Design review: a nanobody against an RNA-binding S4 domain-containing protein

The target is an RNA-binding S4 domain-containing protein from Alphaproteobacteria, possibly one domain of a longer protein. The structures and the changes in binding described here were all computed by models; none of them was measured.

Target sequence: MAGDEKASLRIDKWLWYARFFKTRSIASTVCNGGRVRIGGKAVSKASQLIKPDDVLTFTQGANIRVVKILALGSRRGPAPEARELYEDLAPIDNQKSPKAVPIGNTAVRDMGAGRPTKKDRRDIDKLREAD

Starting design, a nanobody, with both chains numbered sequentially as shown: QVQLVESGGGLVQAGGSLRLSCTASGYGFFVEIMAWYRQAPGKERELVAAIKVTGRTMYADSVKGRFTISRDNTKNTVSLQMDSLKPEDTAVYYCNANAILRSTFEEEEFWGQGTQVTVSS

Predicted complex (target, then binder):
């Protein structure tokens, strides 16, 4: 069973395989510039390893992309092949909300002063890290 | 930048149901986590439920099984279906979002102005 089965891959290479960036050098620059997160945690190096089921958040042009890795891939293939490597969790439309201009005549002013408790912050942090 | 608009509060009898909704509006951001908190008079604000962009949820023990949080990622909308309401659920409910801003690529916390839920016996 001679397989080239990868358990992980460099994040810059994967971003290039998936066609989020035209060149691997651009992908590396984005990673090294702190514009990529894995599961909410900032990436410090373009060589950071990723694996299937990781959720990546990164900037691409004017947009933020959020994708779940489905496969590592073996090459930078054509666009249909590249789209099979991930699931898009944040379609671009949700970053450009429709203009909603509610004119509220109900004056519930900003009276909310309470901050989350320490316990609640830990619960939110656990949720953030769960993926 | 990011504005949260809540709706759906009101007065309901014990055992009844309400559905809260909250929409994050604006652009240049991504909402990673949406949550509902509540604050009764004289009490501290407490987390009720939260939902991540992946669909993963959490609930406070006091509402588990009665409340259901859901989100529509394409509209940046979070909803809280509140069933089997009790007088103890009476509070101002606040929408909360933890969003990553495109400009800074840093996570920021945003709050709605709150909507009153009153459950009479």
């Amino acid at each position: 069973m001679a397989g080239d089965e990868k358990a992980s891959l460099r994040i810059d290479k994967w971003l290039w395989y998936a066609r989020f960036f035209k060149t691997r050098s651009i992908a590396s620059t984005v990673c090294n510039g702190g514009r990529v997160r894995i599961g909410g945690k900032a990436v410090s190096k373009a060589s950071q390893l990723i694996k299937p089921d990781d959720v990546l958040t990164f900037t691409q042009g004017a947009n933020i992309r959020v994708v779940k890795i489905l496969a590592l891939g073996s090459r930078r293939g054509p666009a249909p092949e590249a789209r099979e490597l991930y699931e898009d969790l944040a379609p671009i439309d949700n970053q450009k909300s429709p203009k909603a201009v509610p004119i509220g005549n109900t004056a519930v002013r900003d009276m909310g002063a309470g901050r989350p408790t320490k316990k609640d912050r830990r619960d939110i942090d656990k949720l953030r890290e769960a993926d | 930048q990011v504005q949260l608009v809540e709706s759906g509060g009101g007065l309901v009898q014990a055992g009844g149901s309400l559905r809260l909704s909250c929409t994050a509006s604006g652009y240049g951001f991504f909402v990673e986590i949406m949550a509902w908190y509540r604050q009764a008079p004289g009490k501290e604000r407490e987390l009720v439920a939260a939902i991540k962009v992946t669909g993963r949820t959490m609930y406070a023990d006091s509402v588990k099984g009665r409340f259901t949080i859901s989100r529509d990622n394409t509209k940046n909308t979070v909803s809280l279906q509140m069933d089997s309401l009790k007088p103890e659920d009476t509070a101002v409910y606040y929408c909360n979002a933890n969003a990553i801003l495109r400009s800074t690529f840093e996570e920021e916390e945003f709050w709605g102005q709150g909507t009153q839920v009153t459950v009479s016996s």

1. Trial 1 made two replacements in the starting design, Ile51Met in CDR2 and Thr104Trp in CDR3. The variant was expected to be a far weaker binder, so the starting design remained the best design so far. Ile51 had made only slight contact with the target's Leu127, and Thr104 only slight contact with the target's Arg35. The model could not place the variant reliably, so its new contacts cannot be read and the contacts do not explain the drop.

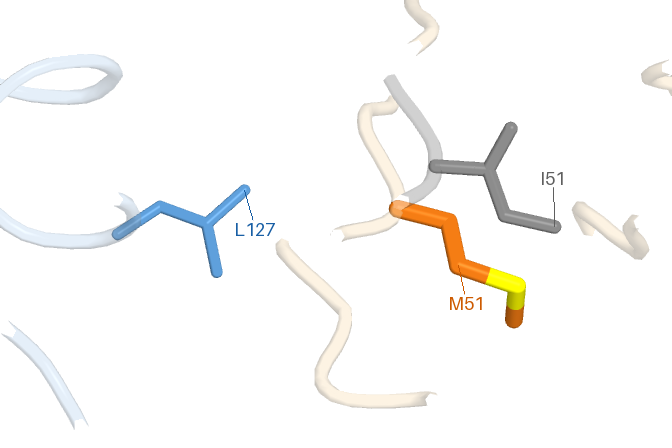
Close-up of Ile51Met, with the old side chain in gray, the new one in orange and the target's Leu127 in blue. Only one of the repeated predictions is pictured each time, with dashes for its possible hydrogen bonds; a bond that most other predictions lack is treated as absent in the text.

2. Trial 2 paired Lys52Ile with Arg56Lys, both in CDR2. Together they were expected to enhance affinity, and both were carried forward. Lys52 had hydrogen-bonded through its side chain to the backbone of the target's Leu127 and Arg128; Ile52 gave up those bonds but still packed against both residues. Arg56 had packed on target Leu127 and Ala130. Lys56 kept Leu127, reached the backbone of target Lys126 and Glu129, and formed a salt bridge with target Asp131. That pairing of opposite charges may have helped, though the two replacements were not separated.

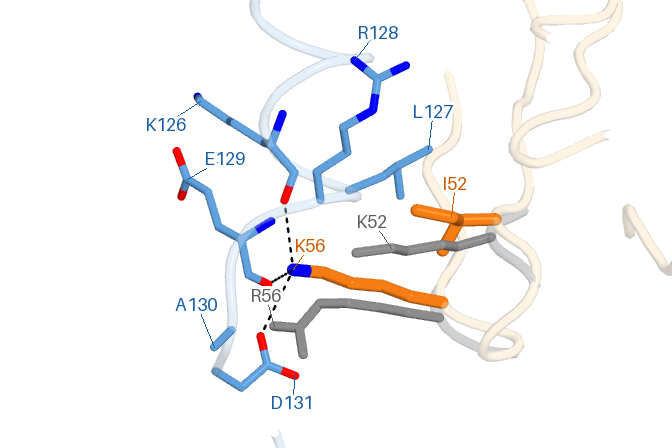
Close-up of Arg56Lys and Lys52Ile beside the target's Lys126, Leu127, Arg128, Glu129, Ala130 and Asp131.

3. Trial 3 joined Tyr27Val in CDR1 to Ser103Arg in CDR3. This variant was expected to be a stronger binder than the best design so far and took its place. Tyr27 had only brushed the target's Ser97, and Val27 held no lasting contact. At position 103 the binder's backbone kept its hydrogen bond to target Arg35 whichever side chain was present. Nearby, the binder's Glu107 began to pack on target Arg37. These small shifts do not clearly account for the gain.

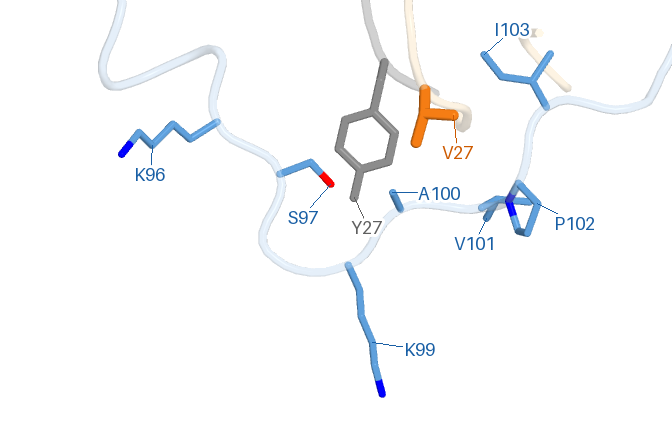
Close-up of Tyr27Val near the target's Lys96, Ser97, Lys99, Ala100, Val101, Pro102 and Ile103.

4. Trial 4 brought in Phe105Leu and Glu108Tyr, both in CDR3. Affinity was expected to fall by a large margin, and neither replacement was kept. Phe105 had packed on target Arg35, Val36, Arg37, Thr57, Phe58 and Ile64. Leu105 kept the backbone hydrogen bond to target Arg37 but packed only on Arg35, Thr59 and Ile64. Position 108 had no lasting contact before or after. The likeliest reason is that leucine, smaller and not aromatic, covered less of this strand surface.

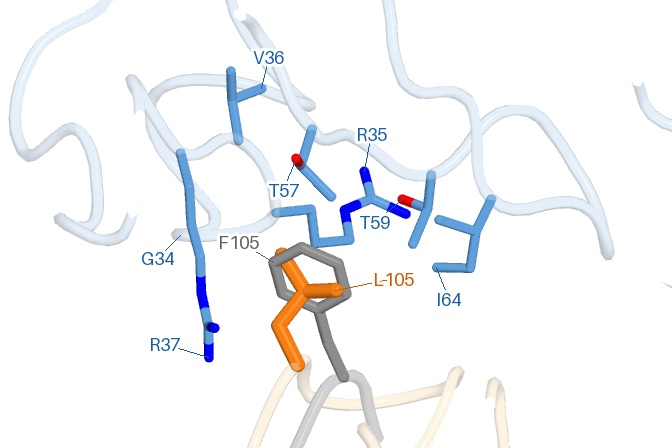
Close-up of Phe105Leu against the target's Gly34, Arg35, Val36, Arg37, Thr57, Thr59 and Ile64.

5. Trial 5 combined Met58Ile in CDR2 with Asn98Gln and Glu107Leu in CDR3. The trio was expected to be a stronger binder, and all three replacements were carried forward. Ile58 kept Met58's packing on target Asp123 and Leu127 and added Ile124. Gln98 hydrogen-bonded with target Arg128, which Asn98 had only grazed. Leu107 lost the salt bridges that Glu107 had made with target Arg37 and Arg128, while the binder's Glu32 gained one with Arg37. The added nonpolar packing at 58 may have contributed, but no share can be assigned.

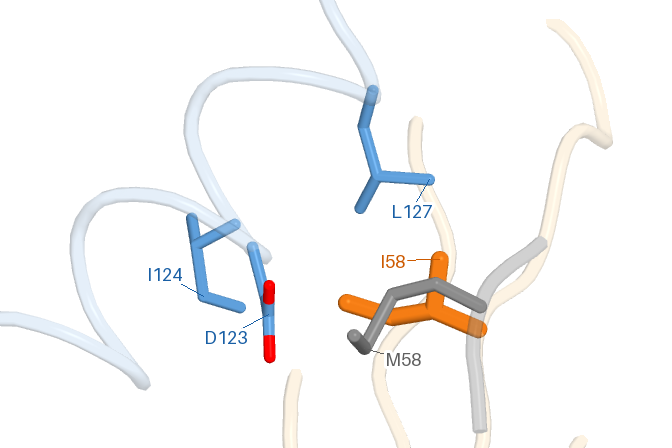
Close-up of Met58Ile beside the target's Asp123, Ile124 and Leu127.

6. Trial 6 tested Ile33Gln in CDR1 together with Thr104Ser and Phe110Met in CDR3. The result was expected to be a weaker binder, and the best design so far stood unchanged. Ile33 had packed on target Ile124, Leu127 and Arg128; Gln33 packed only on Ile124 and hydrogen-bonded with Arg128. The binder's Glu32 also lost its salt bridge with target Arg37. Positions 104 and 110 had made slight contacts at most. A polar side chain probably suited the greasy helix surface at 33 less well.

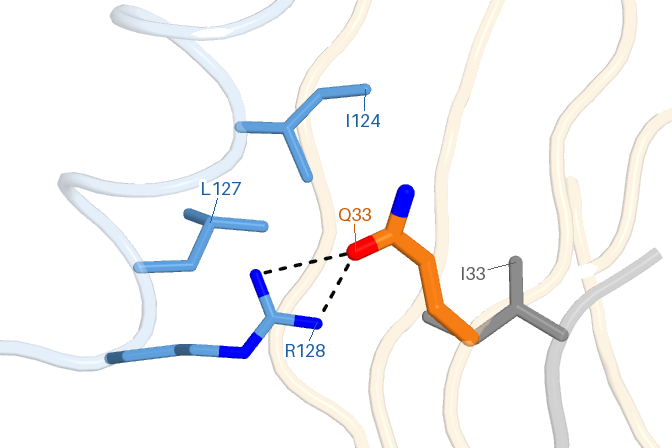
Close-up of Ile33Gln with the target's Ile124, Leu127 and Arg128.

7. Trial 7 put Ile58Lys in CDR2 alongside Arg103Gly in CDR3. The pair was expected to reduce affinity greatly and was dropped. Lys58 still packed on target Asp123 and Leu127 but no longer on Ile124, and no salt bridge with Asp123 appeared. Gly103 lost the backbone hydrogen bond to target Arg35, and the binder's Glu32 lost its salt bridge with target Arg37. Placing a charged side chain among nonpolar neighbors may be part of the cost.

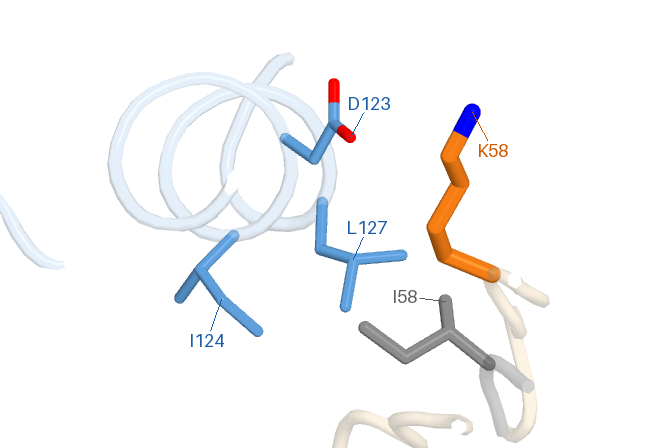
Close-up of Ile58Lys beside the target's Asp123, Ile124 and Leu127.

8. Trial 8 paired Val27Tyr in CDR1 with Leu107Ile in CDR3. Predicted affinity was essentially unchanged, and the best design so far was retained without them. Val27 had packed on target Lys99, whereas Tyr27 settled on nothing. Ile107 packed on target Arg37, where Leu107 had made only light contact, and Phe105 regained its backbone hydrogen bond to that residue. Against this, the binder's Glu32 lost its salt bridge with Arg37. The gains and losses may roughly have offset each other.

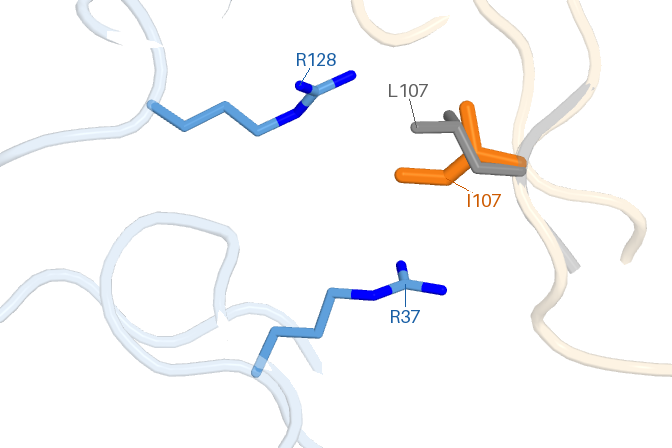
Close-up of Leu107Ile near the target's Arg37 and Arg128.

9. Trial 9 introduced Thr54Ser in CDR2 and Phe105Asn in CDR3. This variant was expected to be a much weaker binder, and neither replacement was adopted. Thr54 had packed on target Leu89, and Phe105 on target Arg35, Val36, Arg37, Thr57, Phe58 and Ile64. The model gave no dependable placement for the variant, so nothing can be said of its new contacts. Asparagine is polar and lacks an aromatic ring, which probably made it a poor substitute in that broad packing site.

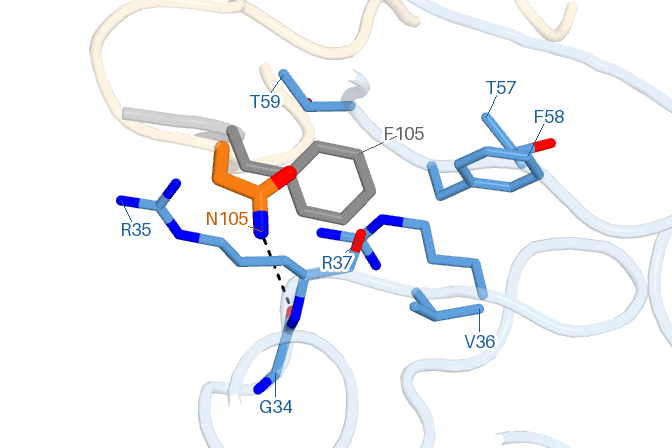
Close-up of Phe105Asn against the target's Gly34, Arg35, Val36, Arg37, Thr57, Phe58 and Thr59.

10. Trial 10 made the replacements Phe30Glu in CDR1 and Ile51Lys in CDR2. A large loss of affinity was expected, and the best design so far did not change. Phe30 had packed on target Ile64, Val66, Ala90 and Gln95, while Ile51 had lightly touched target Leu127. The variant's placement was too uncertain to show what replaced those contacts. A negative charge at position 30 would sit poorly against mostly nonpolar neighbors, a plausible reason for some of the loss.

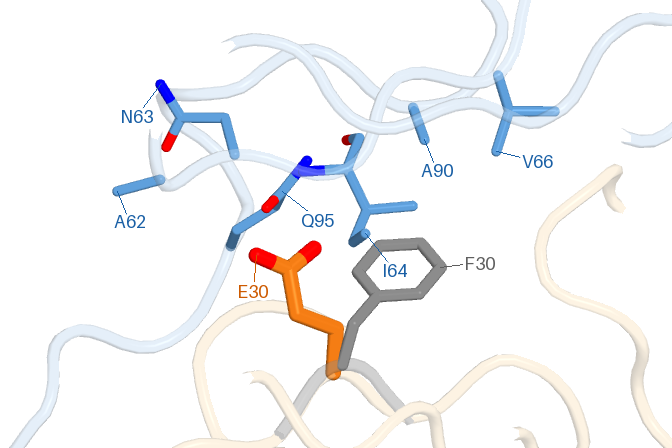
Close-up of Phe30Glu, with the variant laid onto the earlier design's pose, near the target's Ala62, Asn63, Ile64, Val66, Ala90 and Gln95.

11. Trial 11 changed three neighbors in CDR3: Arg103Ile, Thr104Ser and Phe105Gly. The combination was expected to be a far weaker binder and was set aside. Before the change, Arg103 made a backbone hydrogen bond to target Arg35, Thr104 lightly touched the same residue, and Phe105 packed across the target's strands. The variant had no trustworthy placement. Glycine has no side chain to fill the space left by phenylalanine, which may explain much of the loss, although the three changes came together.

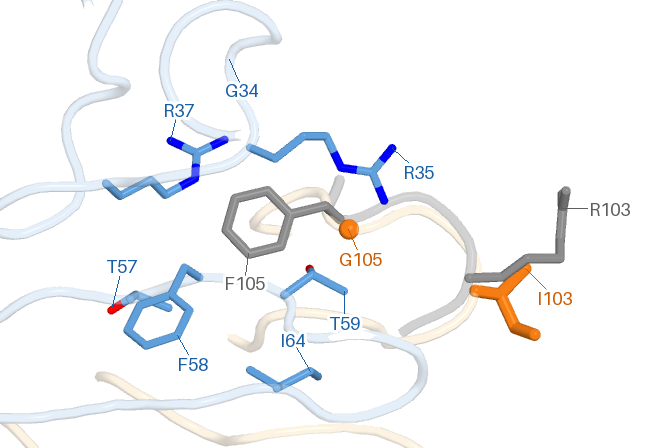
Close-up of Phe105Gly and Arg103Ile with the target's Gly34, Arg35, Arg37, Thr57, Phe58, Thr59 and Ile64.

12. Trial 12 set Glu32Gln beside Ile33Val, both in CDR1. Together they were expected to reduce affinity sharply, and neither was carried forward. Glu32 had formed salt bridges with target Arg37 and Arg128. Gln32 still packed on Arg128 and hydrogen-bonded to the backbone of target Gly39, but without a charge it could form no salt bridge. Val33 kept target Ile124 and Arg128 but lost Leu127. Losing the negative charge between two arginines is a likely contributor, though the smaller side chain at 33 may also matter.

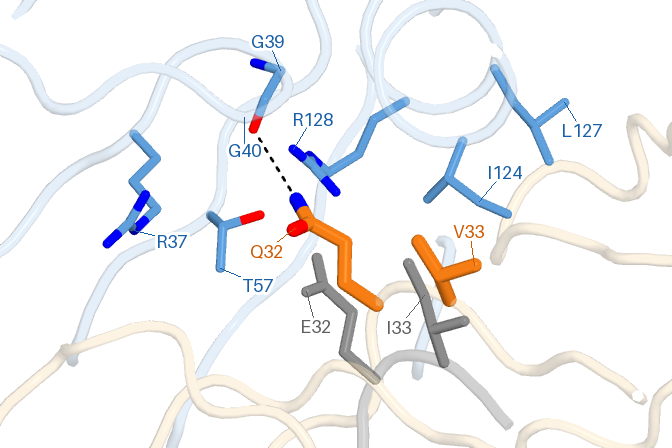
Close-up of Glu32Gln and Ile33Val near the target's Arg37, Gly39, Gly40, Thr57, Ile124, Leu127 and Arg128.

13. Trial 13 held Lys56Arg and Ile58Met, both in CDR2. The variant was expected to be a far weaker binder, so Lys56 and Ile58 stayed. Arg56 preserved the salt bridge with target Asp131 and the packing on target Leu127, and bonded to the backbone of Leu127 and Glu129. Met58 lost its predecessor's packing on target Ile124. Elsewhere, the binder's Glu32 lost its salt bridge with target Arg37. The contacts at 56 and 58 changed too little to explain so large a drop.

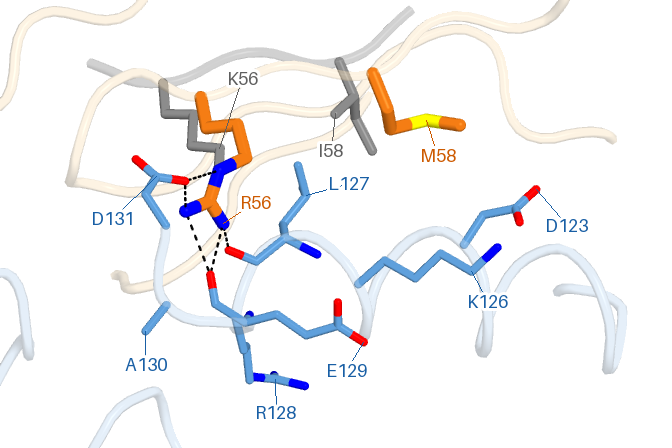
Close-up of Lys56Arg and Ile58Met beside the target's Asp123, Lys126, Leu127, Arg128, Glu129, Ala130 and Asp131.

14. Trial 14 tried Ile33Tyr in CDR1 with Glu108Asp in CDR3. Predicted affinity dropped heavily, and the best design so far was kept. Tyr33 packed only on target Ile124, losing Leu127 and Arg128, and the whole binder shifted on the target. The shift cost Glu32 its salt bridge with target Arg37 and Leu47 its backbone hydrogen bond to target Asp120. Position 108 touched nothing lasting in either design. Tyrosine's greater bulk may have forced the movement.

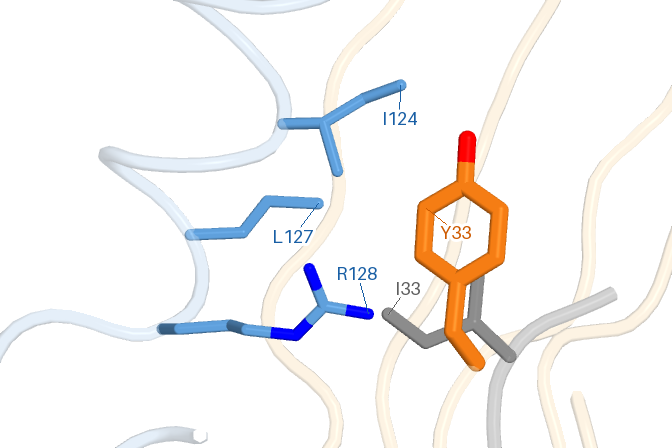
Close-up of Ile33Tyr with the target's Ile124, Leu127 and Arg128.

15. Trial 15 placed Gly26Ser and Phe30Tyr in CDR1. This variant was expected to be a much weaker binder, and both replacements were discarded. Tyr30 continued to pack on target Ile64 and Val66 but lost Ala90 and Gln95. Position 26 exchanged a faint contact with target Val101 for one with target Lys96. Tyrosine keeps the aromatic ring but adds a polar hydroxyl, which may fit this largely nonpolar patch less well; the size of the drop remains only partly explained.

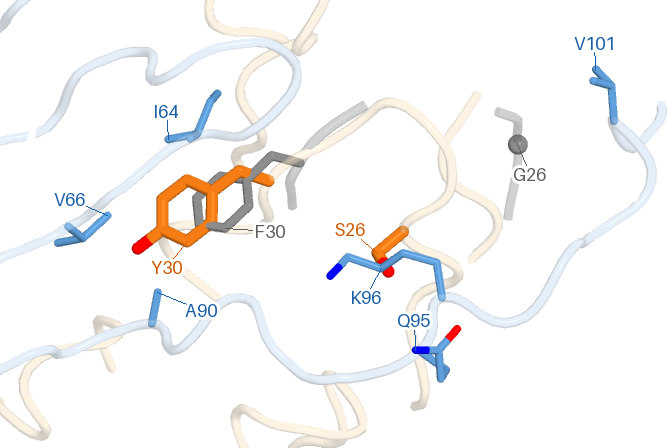
Close-up of Phe30Tyr and Gly26Ser near the target's Ile64, Val66, Ala90, Gln95, Lys96 and Val101.

16. Trial 16 united Leu101Arg and Phe110Gly, both in CDR3. The pair was expected to enhance affinity, and both replacements entered the best design so far. Position 101 made no lasting contact with either side chain, and Phe110 had merely grazed target Val108, a touch that Gly110 gave up. Elsewhere, the binder's Val27 gained packing on target Val101, while Arg102 lost a hydrogen bond with target Gln95. The contacts do not explain the improvement.

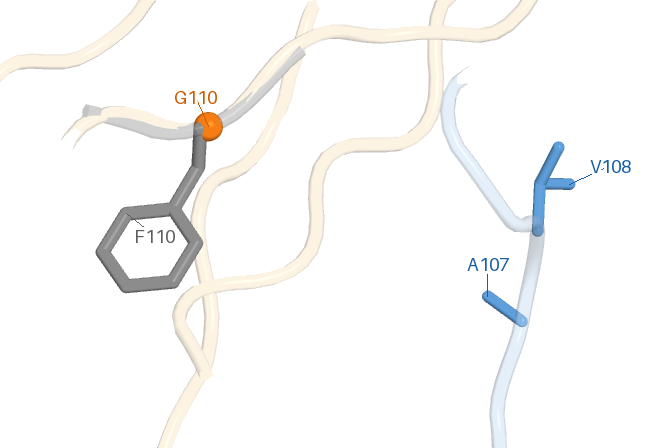
Close-up of Phe110Gly near the target's Ala107 and Val108.

17. Trial 17 coupled Ile33Leu in CDR1 with Leu107Ile in CDR3. The result was expected to bind about as well as the best design so far, which was left as it was. Leu33 kept target Ile124 and exchanged packing on Arg128 for packing on Leu127. Ile107 packed on target Arg37, and Phe105 regained its backbone hydrogen bond there, but Glu32 lost its salt bridge with the same arginine. Leucine and isoleucine are similar in size and both nonpolar, consistent with the small net effect.

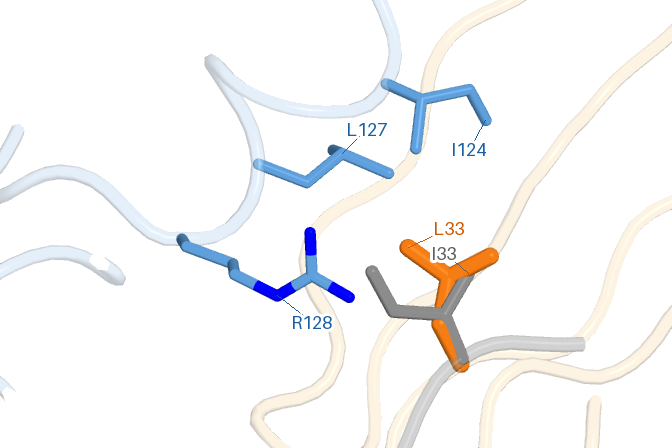
Close-up of Ile33Leu beside the target's Ile124, Leu127 and Arg128.

18. Trial 18 matched Ile33Asn in CDR1 with Val53Thr in CDR2. It was expected to be a far weaker binder, and neither replacement was accepted. Asn33 packed on target Ile124 but lost Arg128. Thr53 only lightly touched target Leu89 and Ala90, where Val53 had packed on Ala90. The binder's Leu47 lost its backbone hydrogen bond to target Asp120, and Lys56 lost contacts with target Leu127 and Glu129. Both replacements put polar groups where nonpolar ones had been, a plausible shared cause.

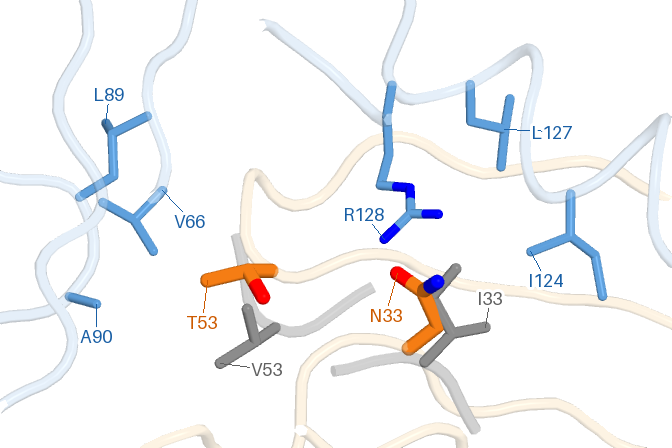
Close-up of Ile33Asn and Val53Thr with the target's Val66, Leu89, Ala90, Ile124, Leu127 and Arg128.

The overall best was the design from trial 16, expected to be a far stronger binder than the starting design. It carries Tyr27Val, Lys52Ile, Arg56Lys, Met58Ile, Asn98Gln, Leu101Arg, Ser103Arg, Glu107Leu and Phe110Gly.

Final design: QVQLVESGGGLVQAGGSLRLSCTASGVGFFVEIMAWYRQAPGKERELVAAIIVTGKTIYADSVKGRFTISRDNTKNTVSLQMDSLKPEDTAVYYCNAQAIRRRTFELEEGWGQGTQVTVSS

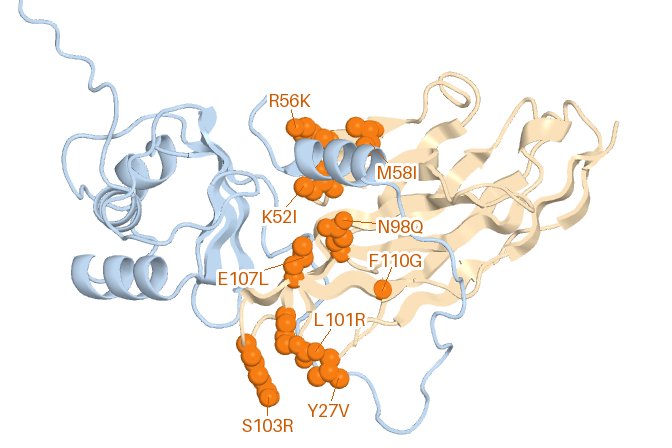
The whole final complex, with the target in pale blue, the binder in pale orange and the side chains that differ from the start as orange spheres.

What this target wants from a binder

Every trial changed at least two positions, so these lessons are what the predictions favor, not isolated effects. The clearest concerns position 105, where phenylalanine spreads over target Arg35, Val36, Arg37, Thr57, Phe58 and Ile64. Leucine, asparagine and glycine all appeared there in far weaker predicted binders. Position 30 also favors phenylalanine, against target Ile64 and Val66; glutamate and tyrosine both came with large predicted losses.

The target's helix around Ile124 and Leu127 favors nonpolar side chains of moderate size. At 33, isoleucine and leucine looked interchangeable, while glutamine, asparagine, tyrosine and valine came with losses, valine's alongside the change at 32. At 58, isoleucine is favored over methionine and lysine, and isoleucine at 52 also belongs to the best design.

Charge appears useful where it meets its opposite. Glu32 lies between target Arg37 and Arg128, and Lys56 meets target Asp131. Arginine at 56 kept that salt bridge yet fared worse in company with Met58, so charge alone is not the whole story.

Position 107 tolerates leucine or isoleucine, and 27 seems to accept valine or tyrosine. The gains that came with changes at 101, 103 and 110 remain unexplained by contacts. The predictions advise against polar or charged replacements in the nonpolar patches at 30, 33 and 58, and against shrinking the aromatic side chain at 105.